Mutations in a nanobody designed against 4-oxalocrotonate tautomerase

The target is a bacterial 4-oxalocrotonate tautomerase: MAQVKIYGIDTHLDLIKEQLSDVIHDCVVEALQFPEDKKFHRFFPMKKENMFYPENRSQAYTIIEIMMMEGRTVQTKKRLIQLLFERIRKELRIQAIDIEIVMQEAPAYQFGFRGMAGDEMLLDYKVVI

The starting nanobody, numbered sequentially along its chain, is: QVQLVESGGGLVQAGGSLRLSCAASGRYFSKYAVGWFRQAPGKEREIVGAITSSGDSTYYADSVRGRVTISRDYAQNTVYLQMNSLKPEDTAVYYCAAFFDIYNRILVDPSEYSYWGQGTQVTVSS

Structure prediction before any mutation:
Amino acid sequence: MAQVKIYGIDTHLDLIKEQLSDVIHDCVVEALQFPEDKKFHRFFPMKKENMFYPENRSQAYTIIEIMMMEGRTVQTKKRLIQLLFERIRKELRIQAIDIEIVMQEAPAYQFGFRGMAGDEMLLDYKVVI
Amino acid sequence: QVQLVESGGGLVQAGGSLRLSCAASGRYFSKYAVGWFRQAPGKEREIVGAITSSGDSTYYADSVRGRVTISRDYAQNTVYLQMNSLKPEDTAVYYCAAFFDIYNRILVDPSEYSYWGQGTQVTVSS
Repeated sequence: MAQVKIYGIDTHLDLIKEQLSDVIHDCVVEALQFPEDKKFHRFFPMKKENMFYPENRSQAYTIIEIMMMEGRTVQTKKRLIQLLFERIRKELRIQAIDIEIVMQEAPAYQFGFRGMAGDEMLLDYKVVI
Repeated sequence: QVQLVESGGGLVQAGGSLRLSCAASGRYFSKYAVGWFRQAPGKEREIVGAITSSGDSTYYADSVRGRVTISRDYAQNTVYLQMNSLKPEDTAVYYCAAFFDIYNRILVDPSEYSYWGQGTQVTVSS
């Protein structure tokens, strides 16, 4: 299970959200061996006056929060972070200084989907990698 | 995310014409600006011309100005480079390239382009 929230300035984020969603999901699929059909993204375009950040950020400033089940190695998670910076820069020309990534993990039993707790379910993808 | 395939290259006599095509696959190609670049042996890759994602602005390098025209067909996901009055110095591998164009702008630096075709050879005989 990977639940993604994306925050940014509305005048920029609204222009790129479909492309950015695809880029993020491709990175998650590649780095976590995640199923291609399991995209769960929510976009939060915000007025500029509601965002506070250092002067060296631009209107492209974007925050990506990823909530996922525990079990991946530190190396796998760092790989995902690096892939996100690389692919977002290449495909959307957003520089690394404008991207913030936060990963949050919880045990499988703290996730509920398809009417079950996450540890009661047979998953069709690997979590321990 | 975007794949580009050039076609239309070949051998042509000086003074002749060629039309190069850049066919795109992938989602959202209409939101991409496209540039045509060329590279002769032993030389750096240089811009030939570019067109914005909206198609409302074009740019042409001085070495080809007046002899080339860039157009795009959104229904076919294709961008064209019409080259006329060809000269032997136009001999090069021609590449199309694209970047996701949020601000509807022209970029001339090859490092700004995210996706590249494999190239098509143009040879102009004297």

All structures and effects described here are computational predictions about the binding interface, not measurements.

The first variant, R105E, pushes predicted binding upward. The binder's Arg105, in CDR3, sits near the target's Arg93, and glutamate probably helps by removing the repulsion between them, since it hardly makes contact itself. Although the binder's Glu112 loses a backbone hydrogen bond to Arg93, this variant becomes the current lead.

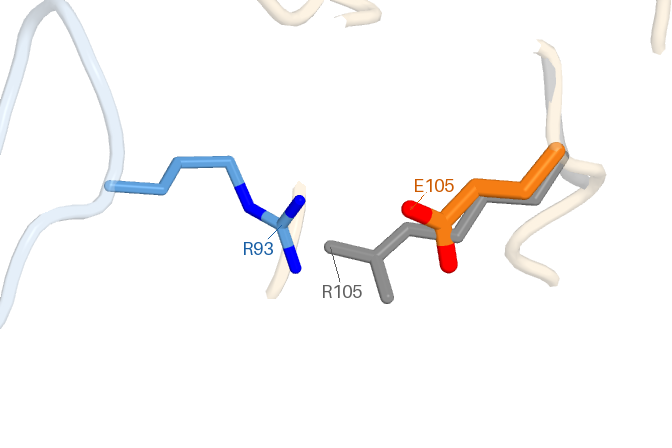
R105E beside the target's Arg93, with the old side chain gray, the new one orange and target residues blue. These views use one predicted model apiece and draw its polar contacts as dashes; the text counts only contacts that most of the models share.

The computed outcome of F100W with I102Y, both in CDR3, is a large loss. In the current lead, Phe100 packs against the target's Ile16, Gln19 and Leu92, and Ile102 against its His12, Leu15 and Ile16. The variant has no reliable pose. The larger rings may crowd this mostly nonpolar patch, but their effects cannot be separated.

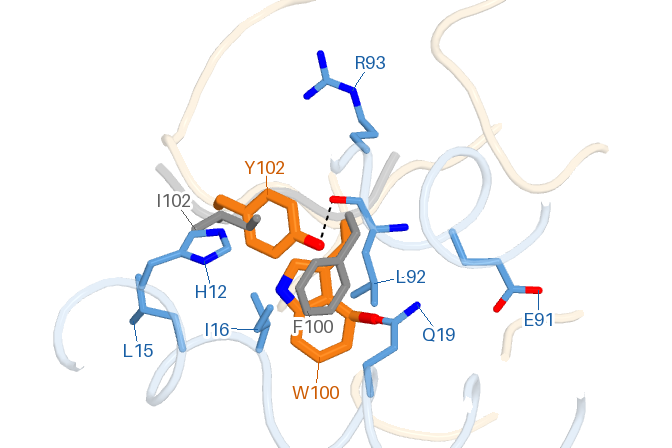
F100W and I102Y with the target's His12, Leu15, Ile16, Gln19, Glu91, Leu92 and Arg93.

With S54N, the target is expected to be held about as tightly. Neither serine nor asparagine at this CDR2 position makes a lasting contact, and the mutation is not kept.

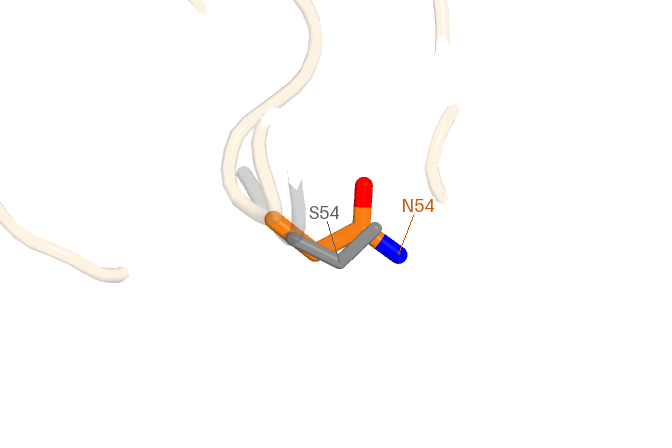
S54N, with no target residue close enough to be drawn.

Under F100G and E112D, predicted affinity moves sharply downward, and the binder cannot be placed with confidence. Glycine removes the ring that rests on the target's Ile16, Gln19 and Leu92, while aspartate shortens the CDR3 side chain that forms a salt bridge with its Arg93. Either could contribute.

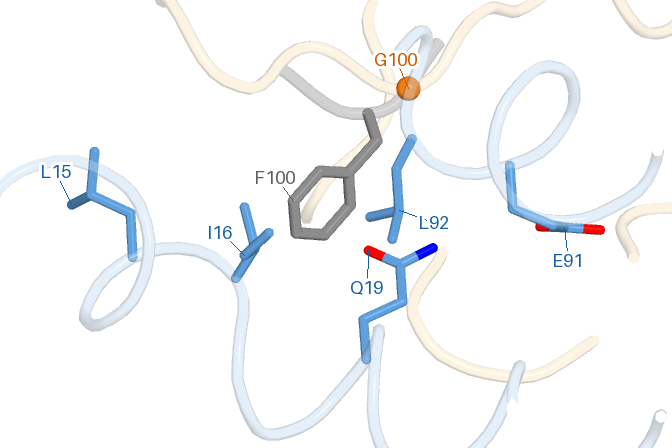
F100G with the target's Leu15, Ile16, Gln19, Glu91 and Leu92.

The next variant combines R27L and F100W. Its modelled grip is greatly loosened, and its pose is uncertain. Leucine cannot form the salt bridge that Arg27, in CDR1, makes with the target's Asp22. Tryptophan at binder position 100 again accompanies a large loss, which casts suspicion on it without isolating it.

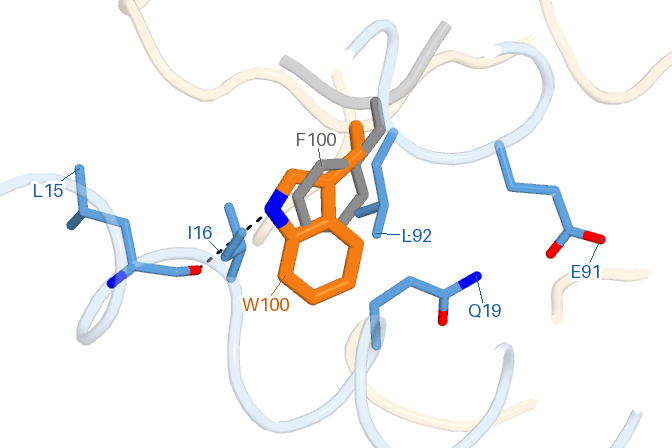
F100W with the target's Leu15, Ile16, Gln19, Glu91 and Leu92.

Together, Y32L and F100N push predicted binding downward, leaving no dependable pose. Leucine lacks the hydroxyl through which Tyr32, in CDR1, can hydrogen-bond to the target's Gln19 and Glu91. Asparagine, small and polar, seems a poor substitute for the binder's Phe100 against nonpolar side chains.

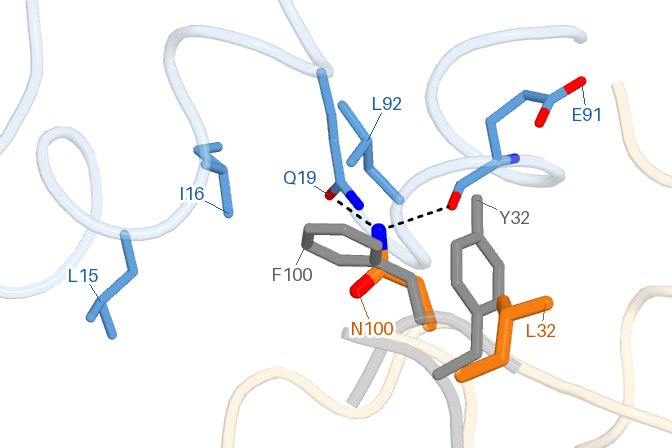
F100N and Y32L with the target's Leu15, Ile16, Gln19, Glu91 and Leu92.

The predicted outcome of F100Y alone is a loss, again without a trustworthy pose. Tyrosine adds only a hydroxyl, so the site formed by the target's Ile16, Gln19 and Leu92 may lack room or a partner for a polar tip. The current lead still carries only R105E.

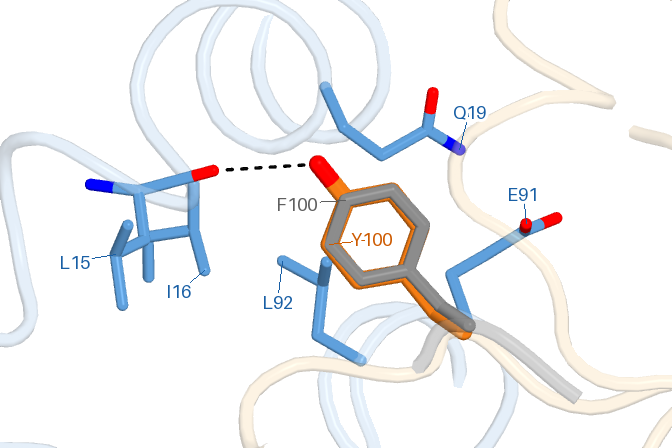
F100Y with the target's Leu15, Ile16, Gln19, Glu91 and Leu92.

Should Y28R and Y115E be adopted, the predicted hold stays about the same. In CDR1, Tyr28 packs against the target's Glu18 and Gln19, whereas arginine forms salt bridges with its Glu18 and Asp22. In CDR3, Tyr115 rests on the target's Lys90 and Glu91 and hydrogen-bonds to the latter, whereas glutamate brings a like charge near Glu91. The binder's Phe100 also leaves the target's Ile16. Gains and losses may cancel, and neither mutation is kept.

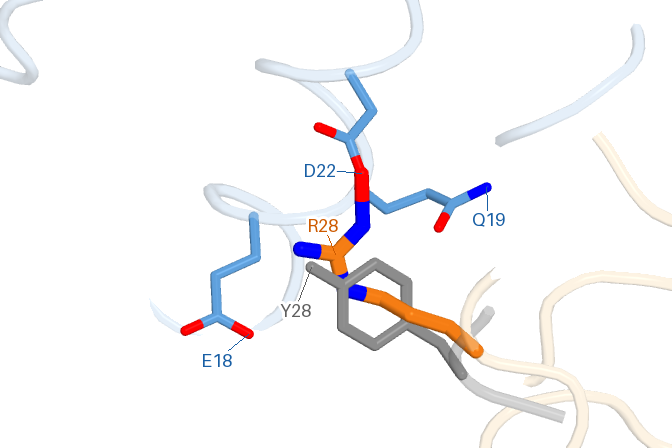
Y28R with the target's Glu18, Gln19 and Asp22.

Under K31R and F99Y, computed affinity moves upward. Lys31, in CDR1, has no stable contact, but arginine hydrogen-bonds to the backbone of the target's Leu15. In CDR3, Tyr99 packs against the target's Arg93 as phenylalanine did. The binder's Tyr103 gains packing on Leu15, while its Phe100 and Tyr115 lose packing on the target's Ile16 and Glu91, respectively. The new hydrogen bond is a plausible but unisolated cause, and both mutations enter the current lead.

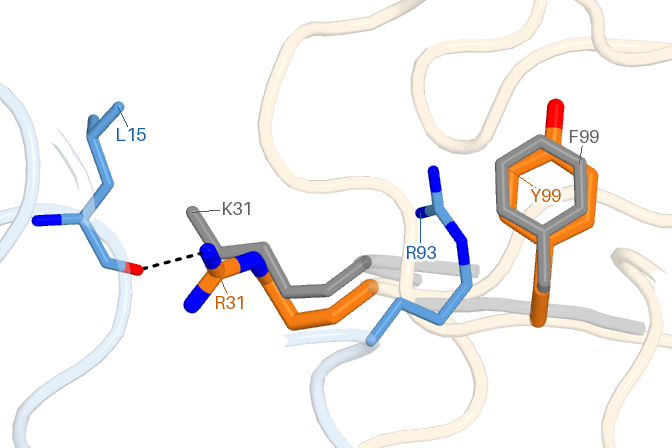
K31R and F99Y with the target's Leu15 and Arg93.

The binder is next altered by R31I and L107E. Its predicted grip is much loosened, and no convincing pose emerges. An isoleucine side chain cannot donate the hydrogen bond that Arg31 gives the target's Leu15. Leu107, in CDR3, only grazes the target's Arg93, so the effect of a charge there is unclear.

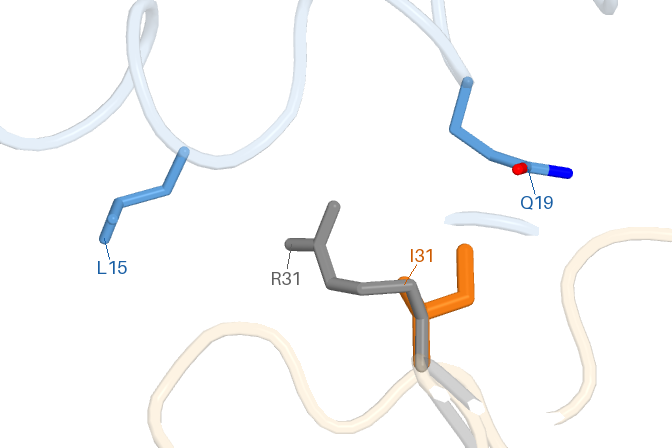
R31I, laid onto the earlier design's pose, with the target's Leu15 and Gln19.

N104Q pushes predicted binding strongly upward and joins the current lead. Neither side chain at this CDR3 position contacts the target steadily, so direct contacts do not explain the gain. Elsewhere, the backbone of the binder's Gln1 hydrogen-bonds to the target's Glu91, and the binder's Tyr28 gains packing on Gln19 and a hydrogen bond to Asp22. The binder's Tyr32 and Tyr115 lose hydrogen bonds to Glu91, and its Tyr103 leaves the target's Leu15. An indirect effect on the loop is possible.

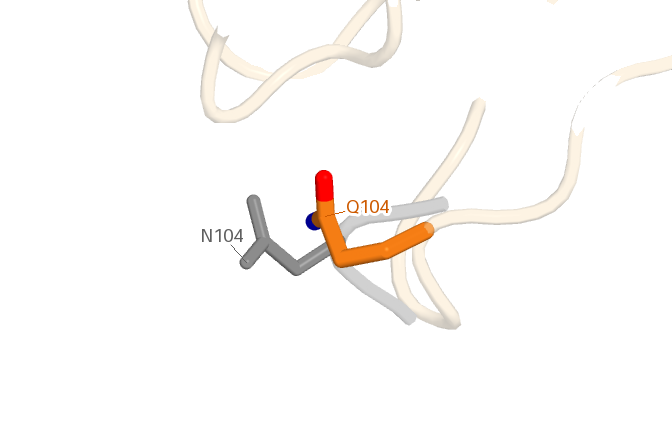
N104Q, with no target residue near enough to be shown.

The modelled outcome of Y32N with I102L is an improvement, and both are carried forward. Asn32 gives up the tyrosine's hydrogen bonds to the target's Gln19 and Glu91 backbone, while Leu102 covers the target's Leu15 and Ile16 as isoleucine did. The binder's Phe100 loses a backbone hydrogen bond to Arg93. However, the binder's Gln1 now hydrogen-bonds to the target's Lys90, and its Arg27 packs on Asp22 and gains a salt bridge with Asp26. The benefit may lie in these neighboring contacts, and neither mutation can be credited alone.

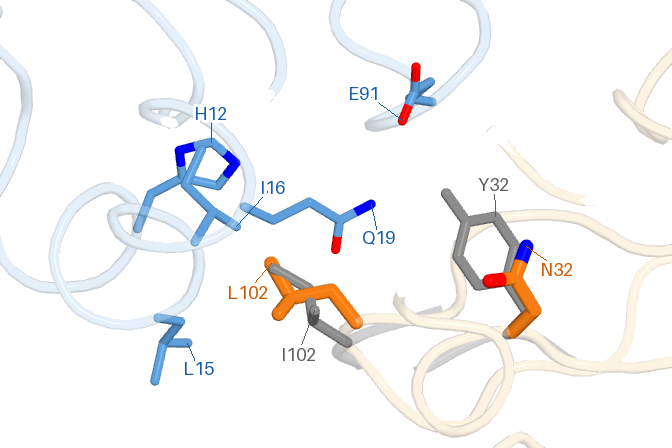
I102L and Y32N with the target's His12, Leu15, Ile16, Gln19 and Glu91.

With L102W, the target is expected to be held far more weakly. Tryptophan leaves the target's Leu15, packs against its His12, Ile16, Ala60, Arg93 and Ile94, and hydrogen-bonds to its Leu92 backbone. The pose shifts: the binder's Tyr28 and Arg31 settle on Leu15 and its Tyr103 bonds to the target's Gln95 backbone, but its Gln1 loses contacts with Lys90 and Glu91, and its Arg27 no longer packs on Asp22. The bulky ring apparently gains local contacts by displacing the rest of the binder.

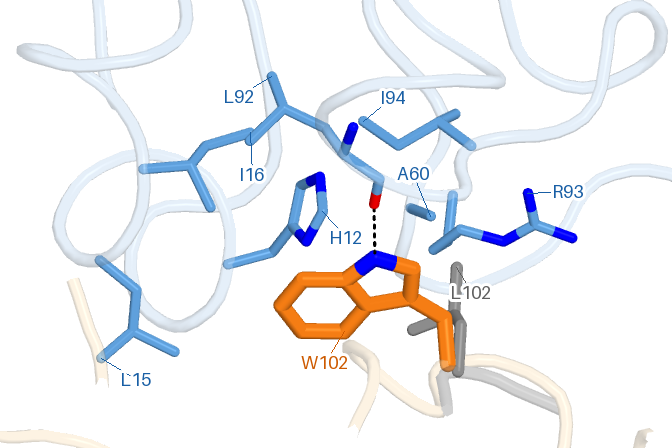
L102W, with the old binder laid onto the new pose, among the target's His12, Leu15, Ile16, Ala60, Leu92, Arg93 and Ile94.

Under F100L, predicted affinity moves downward. Phe100 by now spans the target's Ile16, Gln19, Glu91, Leu92 and Arg93, whereas leucine packs only on Leu92 and makes a backbone hydrogen bond to Arg93. The binder's Tyr115 regains packing on Glu91, but its Gln1 loses the bond to Lys90. Nonpolar character alone seems insufficient without the broad ring.

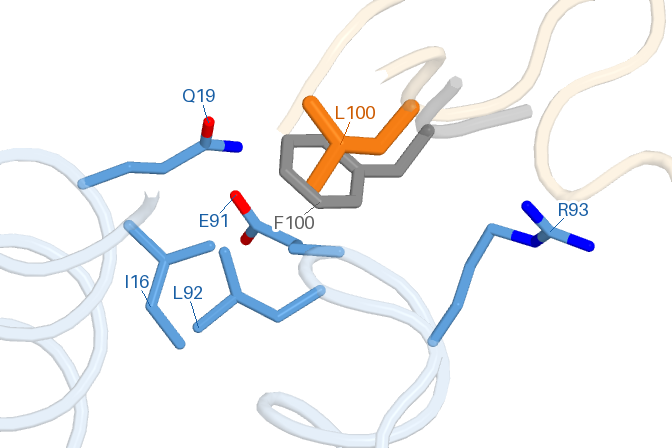
F100L with the target's Ile16, Gln19, Glu91, Leu92 and Arg93.

Another variant introduces Y28H and Y115D. Its computed grip is greatly loosened. His28 hydrogen-bonds to the target's Gln19 and Asp22 but lacks the tyrosine's packing on Asp22, and Asp115 abandons the packing on the target's Lys90. The binder's Gln1 also loses its bond to Lys90, and its Phe100 draws away from Glu91 and Arg93. Lost packing may outweigh the added hydrogen bonding, though either mutation could be responsible.

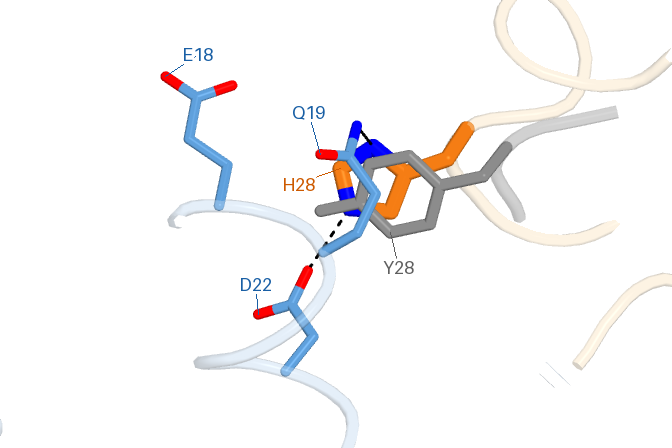
Y28H with the target's Glu18, Gln19 and Asp22.

L107Q leaves predicted binding essentially where it was. Glutamine, like leucine, only brushes the target's Arg93. The binder's Phe100 regains a backbone hydrogen bond to that residue without evident benefit, and the mutation is not kept.

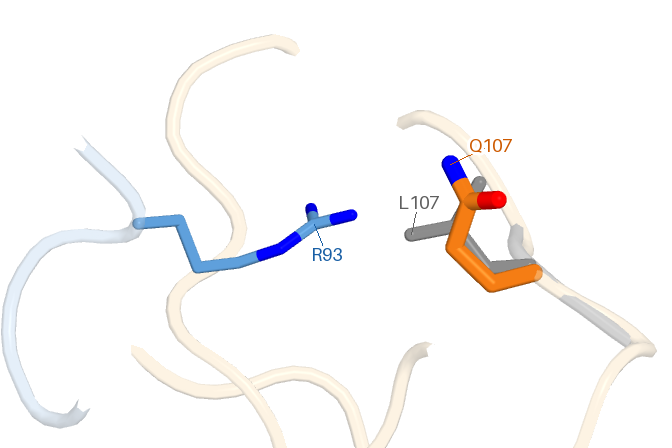
L107Q with the target's Arg93.

The best design overall carries K31R, Y32N, F99Y, I102L, N104Q and R105E. It has a confidently modelled interface and is predicted to bind far better than the starting nanobody. Its sequence is: QVQLVESGGGLVQAGGSLRLSCAASGRYFSRNAVGWFRQAPGKEREIVGAITSSGDSTYYADSVRGRVTISRDYAQNTVYLQMNSLKPEDTAVYYCAAYFDLYQEILVDPSEYSYWGQGTQVTVSS

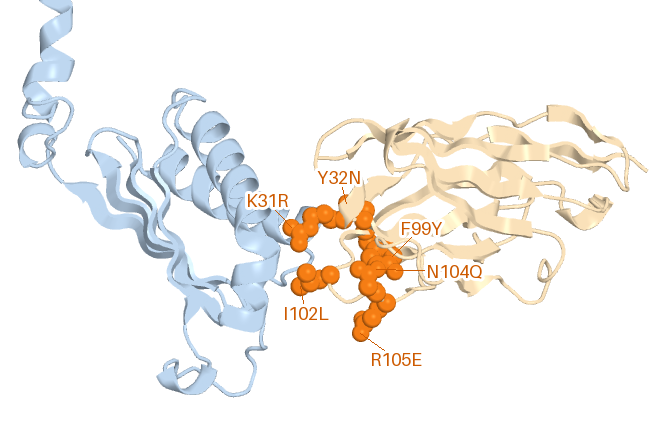
The final complex, with the target pale blue, the binder pale orange and side chains that differ from the start as orange spheres.

The predictions favor a binder that covers the target's Leu15, Ile16 and Leu92 with well-fitted nonpolar side chains: phenylalanine at binder position 100 and a medium aliphatic residue such as leucine at 102. Around these, the favored design uses Arg27 against the target's Asp22 and Asp26, Tyr28 against Gln19 and Asp22, Arg31 against the Leu15 backbone, and Tyr103 against Gln59. The target's Lys90 and Glu91 receive packing and hydrogen bonds from the binder's framework residue Gln1, with Ser114 and Tyr115 also on Lys90. The target's Arg93 suits an aromatic at binder position 99 and an acid at 112. Glutamine at 104 is favored despite making no steady contact. The predictions argue against a positive charge at 105, tryptophan at 102 and every replacement tried for Phe100, and suggest caution in shrinking Tyr28 and Tyr115 together.